Target, adenosylmethionine decarboxylase from the PVC group (possibly a single domain of it): MKKLLCTLLFISLCSGGLFATDHEEEYQFYGRHFIASYYDCDHAALTDLKQLEDAMNRAVAVCGAQNLKSSKYIFEPDALTMVILLSESHASIHTYPEKNACFVDLFTCGTNCSSEAFDKVLRDYLKPQKVSADLIERQ

Starting nanobody binder, numbered sequentially along the chain like the target: QVQLQESGGGLVQAGGSLRLSCAASGSDSKFFAAGWYRQAPGKQRELVAVIFDDDIYQADSVKGRFTISRDNAKNTVYLQMDSLRPEDTAVYYCNAVPEEDFTPLYWGQGTQVTVSS

Folding the sequences together gives this model.
Amino acid sequence: MKKLLCTLLFISLCSGGLFATDHEEEYQFYGRHFIASYYDCDHAALTDLKQLEDAMNRAVAVCGAQNLKSSKYIFEPDALTMVILLSESHASIHTYPEKNACFVDLFTCGTNCSSEAFDKVLRDYLKPQKVSADLIERQ
Amino acid sequence: QVQLQESGGGLVQAGGSLRLSCAASGSDSKFFAAGWYRQAPGKQRELVAVIFDDDIYQADSVKGRFTISRDNAKNTVYLQMDSLRPEDTAVYYCNAVPEEDFTPLYWGQGTQVTVSS
Repeated sequence: MKKLLCTLLFISLCSGGLFATDHEEEYQFYGRHFIASYYDCDHAALTDLKQLEDAMNRAVAVCGAQNLKSSKYIFEPDALTMVILLSESHASIHTYPEKNACFVDLFTCGTNCSSEAFDKVLRDYLKPQKVSADLIERQ
Repeated sequence: QVQLQESGGGLVQAGGSLRLSCAASGSDSKFFAAGWYRQAPGKQRELVAVIFDDDIYQADSVKGRFTISRDNAKNTVYLQMDSLRPEDTAVYYCNAVPEEDFTPLYWGQGTQVTVSS
């Protein structure tokens, strides 16, 4: 499973003779983990679950990650936990409507996914007044 | 199903310009978002620029030199590359996400850009 996920990042199959054994890009055990807390979000944006799910799907799409599946749970009345399985790993959100805040993360292999684009889509939708974020490299 | 075709690559001297095109065809070939990526020999593929709605994100390494744009009537996204440098040498790939469903992510086959000094 781990190996298949990373193998899907190699799209180029120029059969320039012979090299299925091409010593092209070795698969790297490497990832980037964007984690963030968004504070003082627009309450309507945070609790309109259809629009929030759409924002998460847009954020994943613009960062260049392939969406495979998602799963969600709604805590009454309108708190959302959502996880999106990506070919590059995952994205998630956990909301706290009573605090107008949420936690998000985006974990991807390599550098072909932009956490900056992911973050920009979410900021534009949620309109947080403060964000605390880190980008952690993992090996 | 959508197919993407890149064109416009080639050999160019440092300081020169190229314009890459990525045309989408097939059923439902309109797209919500499209991007350009590049992969230099021995390196991982990296994001160059992405366009979505009225917004653009662009990697710092190409700021001020590369411009992404699109023509929705032709279902085509462009990368105008100016002030090219040898380190811009790479295979350039486009990708796109359909307007109706954000789940499929389509990739082109790539076009070579080589910048000689």

All structures and outcomes below are computed predictions, and none has been checked by experiment.

## Design 1: F52W and T103S

In the starting binder, F52 in CDR2 rested on the target's V62 and V121, and T103 in CDR3 made a backbone hydrogen bond with the target's Q66. With F52W and T103S, the modelled interface improved, and this design became the current lead.

The binder shifted, bringing its framework residue Y37 against the target's N112. W52 kept both valines and also reached A117 and K120, while S103 only grazed the target's N67. The larger ring probably covered this mostly nonpolar helical surface more fully, although the two replacements were not tried separately.

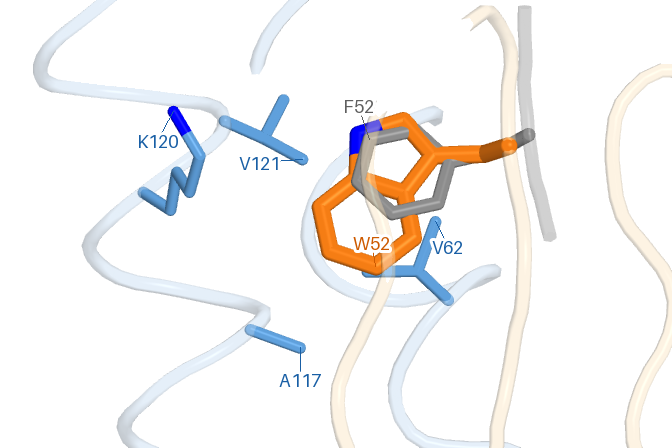
F52W with the target's V62, A117, K120 and V121, showing the old side chain in gray, the new one in orange and target residues in blue. In every panel, a dashed line is a polar contact in that particular model; the text goes by what most predictions agree on, which may be fewer bonds.

## Design 2: Y57L and L105N

The binder's Y57 in CDR2 lay against the target's S114 and E116, and L105 in CDR3 against Q66. Making Y57L and L105N together caused the modelled interface to deteriorate, so neither was kept.

L57 touched E116, A117 and K120, whereas N105 merely brushed A61, G64, A65 and Q66. The binder moved, its Y37 leaving the target's N112 and its W52 leaving A117, and its D60 came near the similarly charged E116. Lost packing and charge repulsion may explain the result, but either replacement could have been responsible.

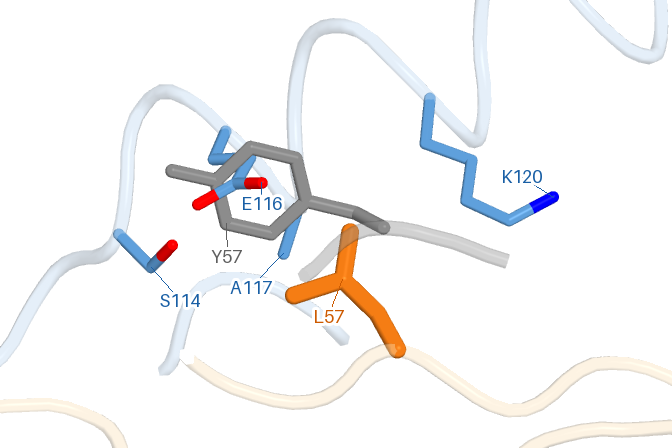
Y57L with the target's S114, E116, A117 and K120.

## Design 3: D55N and Y57G

D55 in the binder's CDR2 packed against the target's K120 and formed a salt bridge with it, while also sitting near the negative D124. It was replaced with asparagine, and Y57, on S114 and E116, with glycine. The modelled interface was essentially unchanged, and design 1 remained the current lead.

In a shifted pose, N55 still touched K120 without the salt bridge, and G57 had no lasting contact. Removing the charge gave up an attraction and a repulsion, which may have offset each other. The tyrosine ring also appeared dispensable, at least in this pairing.

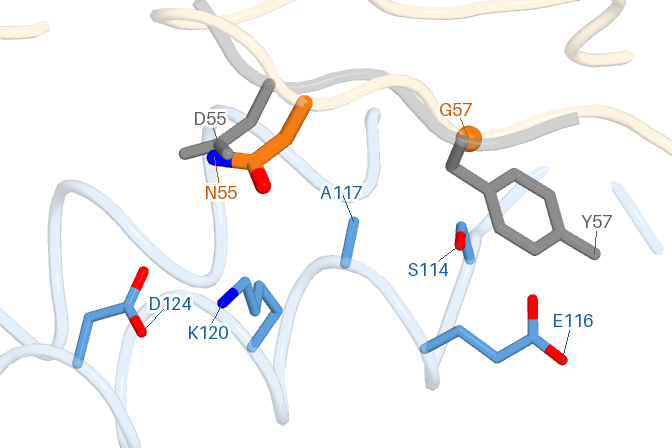
D55N and Y57G with the target's S114, E116, A117, K120 and D124.

## Design 4: L105R

The binder's L105, which leaned on the target's Q66, was replaced with arginine. The modelled interface improved, making this the current lead.

R105 hydrogen-bonded to the backbone of the target's A61 and A65 and packed against G64, where a helix gives way to a loop. Helix ends often expose carbonyl oxygens, and arginine's long, positive side chain is well suited to reaching them. That probably explains its advantage over leucine, whose side chain cannot donate hydrogen bonds.

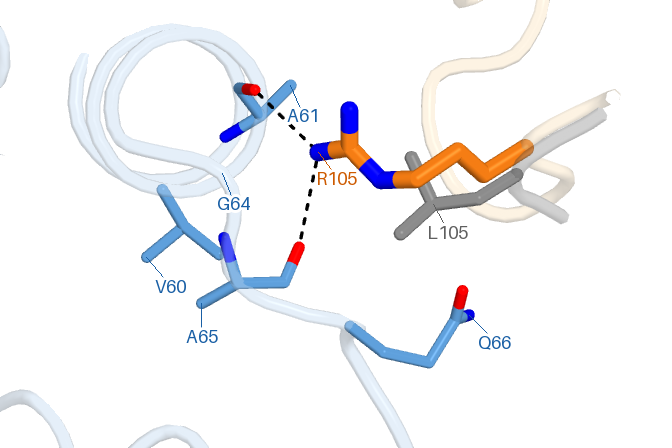
L105R with the target's V60, A61, G64, A65 and Q66.

## Design 5: I56T

I56 in the binder's CDR2 had no consistent contact with the target. Replacing it with threonine left the modelled interface about where it was, and the change was not adopted.

T56 likewise stayed clear of the target, which probably explains the indifference. The pose shifted and the binder's D55 lost its packing against K120, with no evident cost.

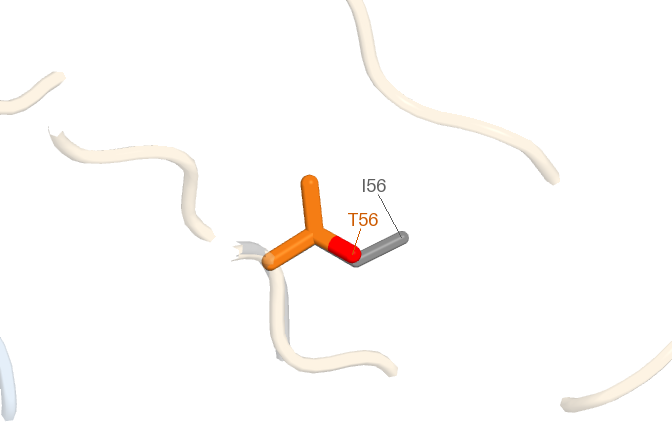
I56T, with no target residue near enough to be drawn.

## Design 6: Y57F

Y57F removed the hydroxyl from a binder ring that, in the current lead, touched the target's S114, E116 and A117. The modelled interface held steady, and design 4 stayed in place.

F57 kept S114 and E116 but not A117. The hydroxyl apparently contributed little.

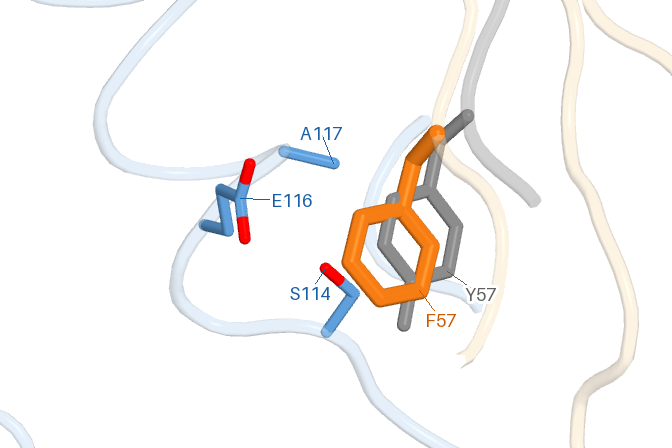
Y57F with the target's S114, E116 and A117.

## Design 7: F32L and F102L

The binder's F32 in CDR1 touched the target's R58, A61 and V62, and F102 in CDR3 touched N57 and R58 on the same helix. When both became leucine, the modelled interface improved, and the pair was carried forward in the current lead.

L32 retained R58 and V62, L102 retained N57 and R58, and the binder's A33 now met V62. Smaller nonpolar side chains may have let the loops settle more snugly against the helix. The contacts changed little, however, and neither replacement could be credited alone.

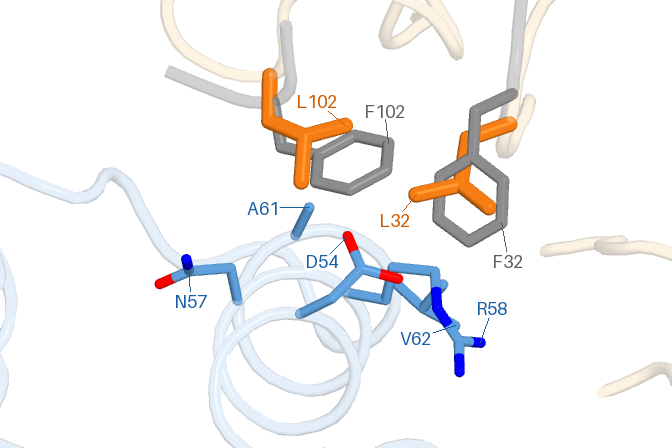
F32L and F102L with the target's D54, N57, R58, A61 and V62.

## Design 8: I56T

I56T was made on design 7, where the binder's I56 still had no stable contact with the target. No appreciable change in the modelled interface followed, and isoleucine was retained.

Threonine found no partner either, consistent with a position outside the contact surface.

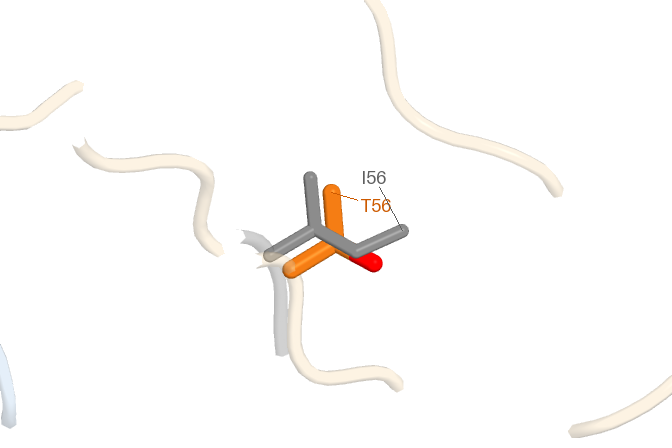
I56T, with no target residue within drawing range.

## Design 9: R105L

The binder's R105, bonded to the backbone of the target's A61 and A65 and resting on G64, was returned to leucine. The modelled interface deteriorated sharply, so arginine stayed.

L105 had no sustained contact, the binder moved, and its S103 lost the backbone hydrogen bond it had been making with the target's Q66. This single replacement suggested that arginine both supplied its own bonds and held the neighboring part of CDR3 in position.

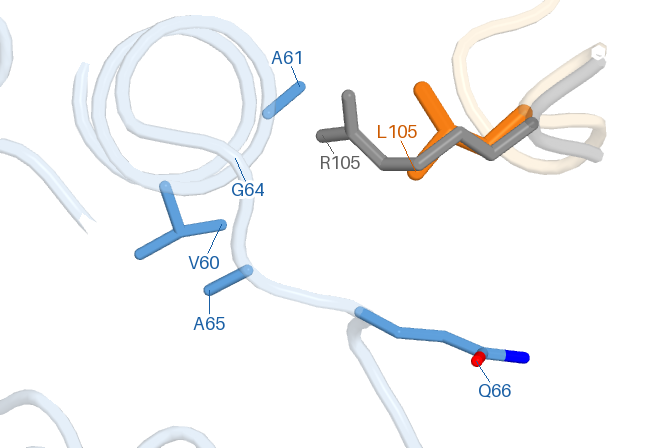
R105L with the target's V60, A61, G64, A65 and Q66.

## Design 10: Y57A

Alanine replaced the binder's Y57, which lay on the target's S114 and E116. This improved the modelled interface, and the design took over as the current lead.

A57 packed against E116 and A117. The binder's framework K63 gained a salt bridge with E116 and its L102 reached A61, although its R45 lost a backbone hydrogen bond with T111. A methyl group may have allowed a closer approach than a ring while preserving packing that glycine had lacked in design 3.

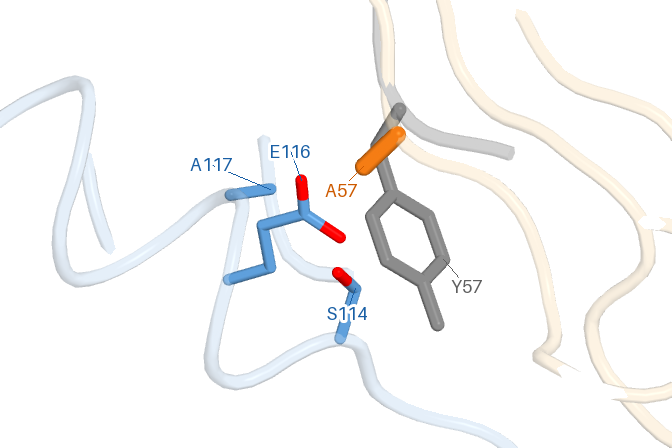
Y57A with the target's S114, E116 and A117.

## Design 11: A34M and I56T

A34 in the binder's CDR1 had no regular contact with the target, and I56 now just skimmed the target's E116. With A34M and I56T, the modelled interface neither improved nor deteriorated noticeably, and both were left out.

M34 did not engage the target, and T56 only brushed E116 and K120. Both positions were probably too peripheral to matter much.

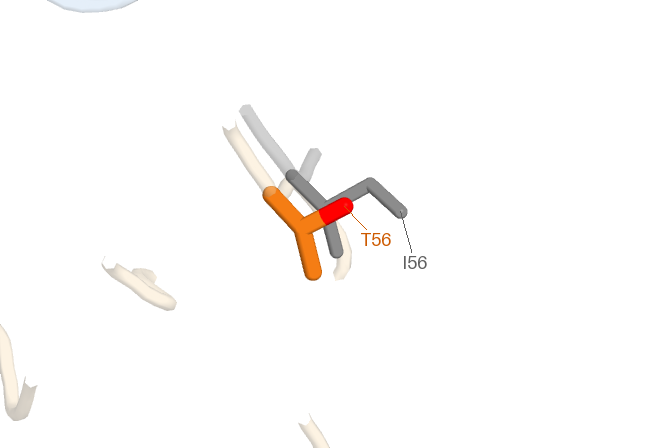
I56T, with no target residue close enough to appear.

## Design 12: D55G

D55G removed the binder side chain that paired with the target's K120 and sat near D124. The modelled interface came out much the same, leaving design 10 as the current lead.

G55 made no persistent contact. The binder's I56 gained a backbone hydrogen bond with K120, while its D54 came near the target's negative D124. As in design 3, the salt bridge seemed expendable, here perhaps because the new bond compensated.

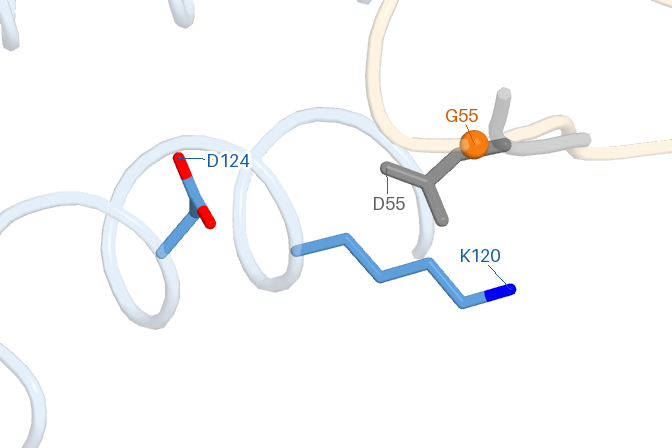
D55G with the target's K120 and D124.

## Design 13: D55R and R105L

The binder's D55, beside the target's K120 and D124, became arginine, and R105, on A61, G64 and A65, became leucine. A large deterioration of the modelled interface followed, and the pair was dropped.

The binder could not be placed reliably, so no new contacts could be read. R105L alone had been very costly in design 9 and may account for the result, leaving the effect of D55R unknown.

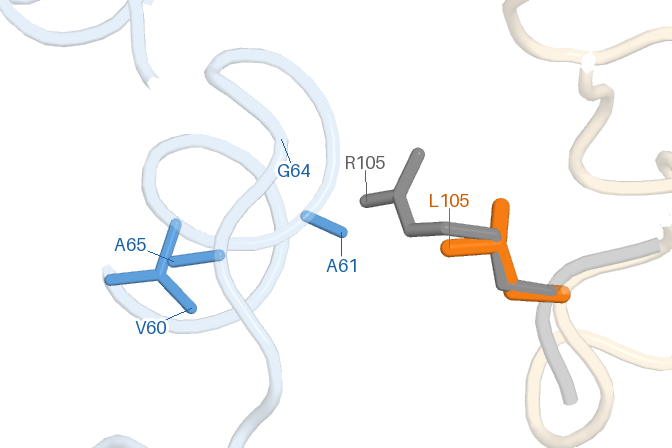
R105L, with the variant superimposed on the earlier design's pose, beside the target's V60, A61, G64 and A65.

## Design 14: D55E and A57V

D55E lengthened the binder side chain paired with the target's K120, and A57V enlarged the one against E116 and A117. The modelled interface deteriorated, and design 10 remained the current lead.

E55 barely reached K120 and formed no salt bridge. V57 added K120 to alanine's contacts, and the binder's R45 regained its backbone hydrogen bond with T111. Since the salt bridge had been dispensable before, valine's branched bulk was a plausible cause, echoing leucine in design 2. Neither had been tried alone, so this remained uncertain.

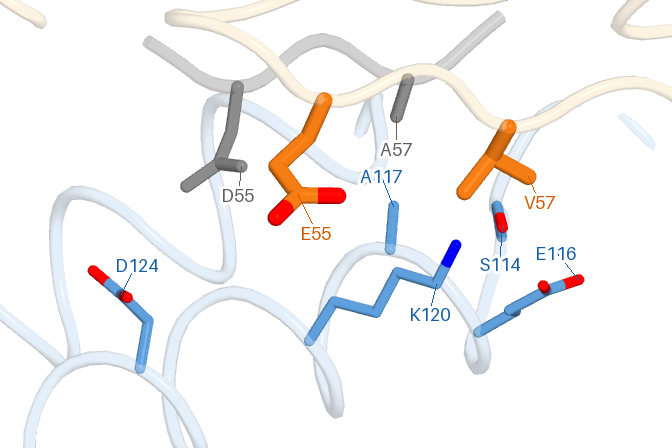
A57V and D55E with the target's S114, E116, A117, K120 and D124.

## Design 15: I56T

The binder's I56, in glancing contact with the target's E116, was replaced with threonine on design 10. The modelled interface stayed roughly level, and the replacement was not kept.

T56 grazed E116 in the same way, and the binder's A57 lost its contact with A117. The choice between isoleucine and threonine again appeared unimportant.

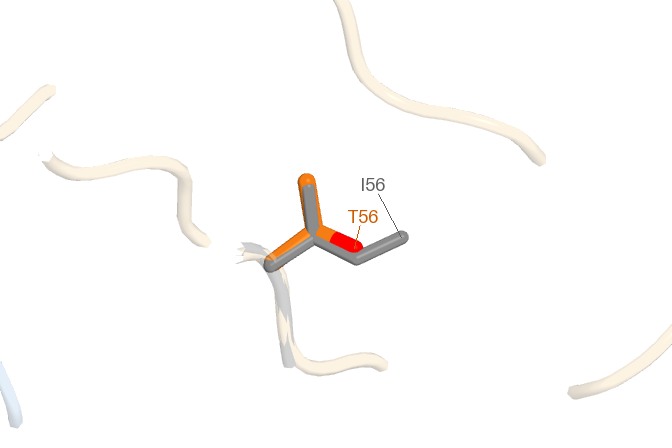
I56T, with no target residue near enough to be shown.

## What the predictions favor

Design 10 was the best overall, carrying F32L, F52W, Y57A, F102L, T103S and L105R. Its interface was predicted with confidence and was greatly improved over the starting one.

Final binder: QVQLQESGGGLVQAGGSLRLSCAASGSDSKFLAAGWYRQAPGKQRELVAVIWDDDIAQADSVKGRFTISRDNAKNTVYLQMDSLRPEDTAVYYCNAVPEEDLSPRYWGQGTQVTVSS

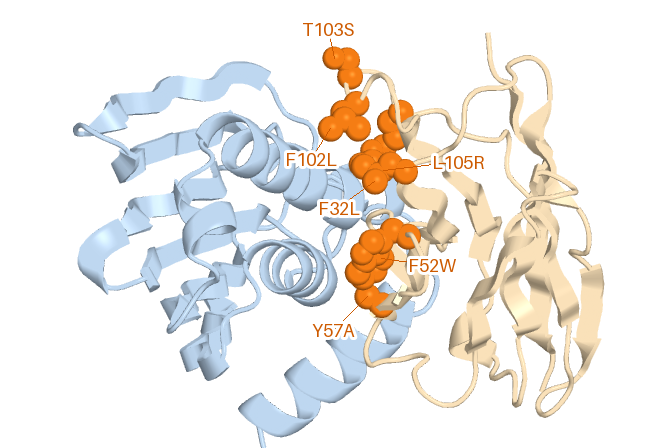
The whole final complex, with the target in pale blue, the binder in pale orange and the side chains that differ from the start as orange spheres.

The predictions most clearly favored arginine at binder position 105, donating hydrogen bonds to the target's backbone at A61 and A65, with S103 bonding to Q66 nearby. They also favored a small side chain, alanine, at 57 against the target's E116 and A117. On evidence from paired replacements, they preferred tryptophan at 52 over the target's V62, A117, K120 and V121, and leucines at 32 and 102 along the helix from N57 to V62.

The binder's framework completed the modelled interface, with Y37 and L47 on the target's T111 to S114 loop and K63 paired with E116, though these positions were never varied. Binder positions 34 and 56 tolerated the replacements tried, and 55 did not need its charge. The predictions argued most strongly against leucine at 105, and more tentatively against the pairings of Y57L with L105N and D55E with A57V, both of which put a branched side chain at 57.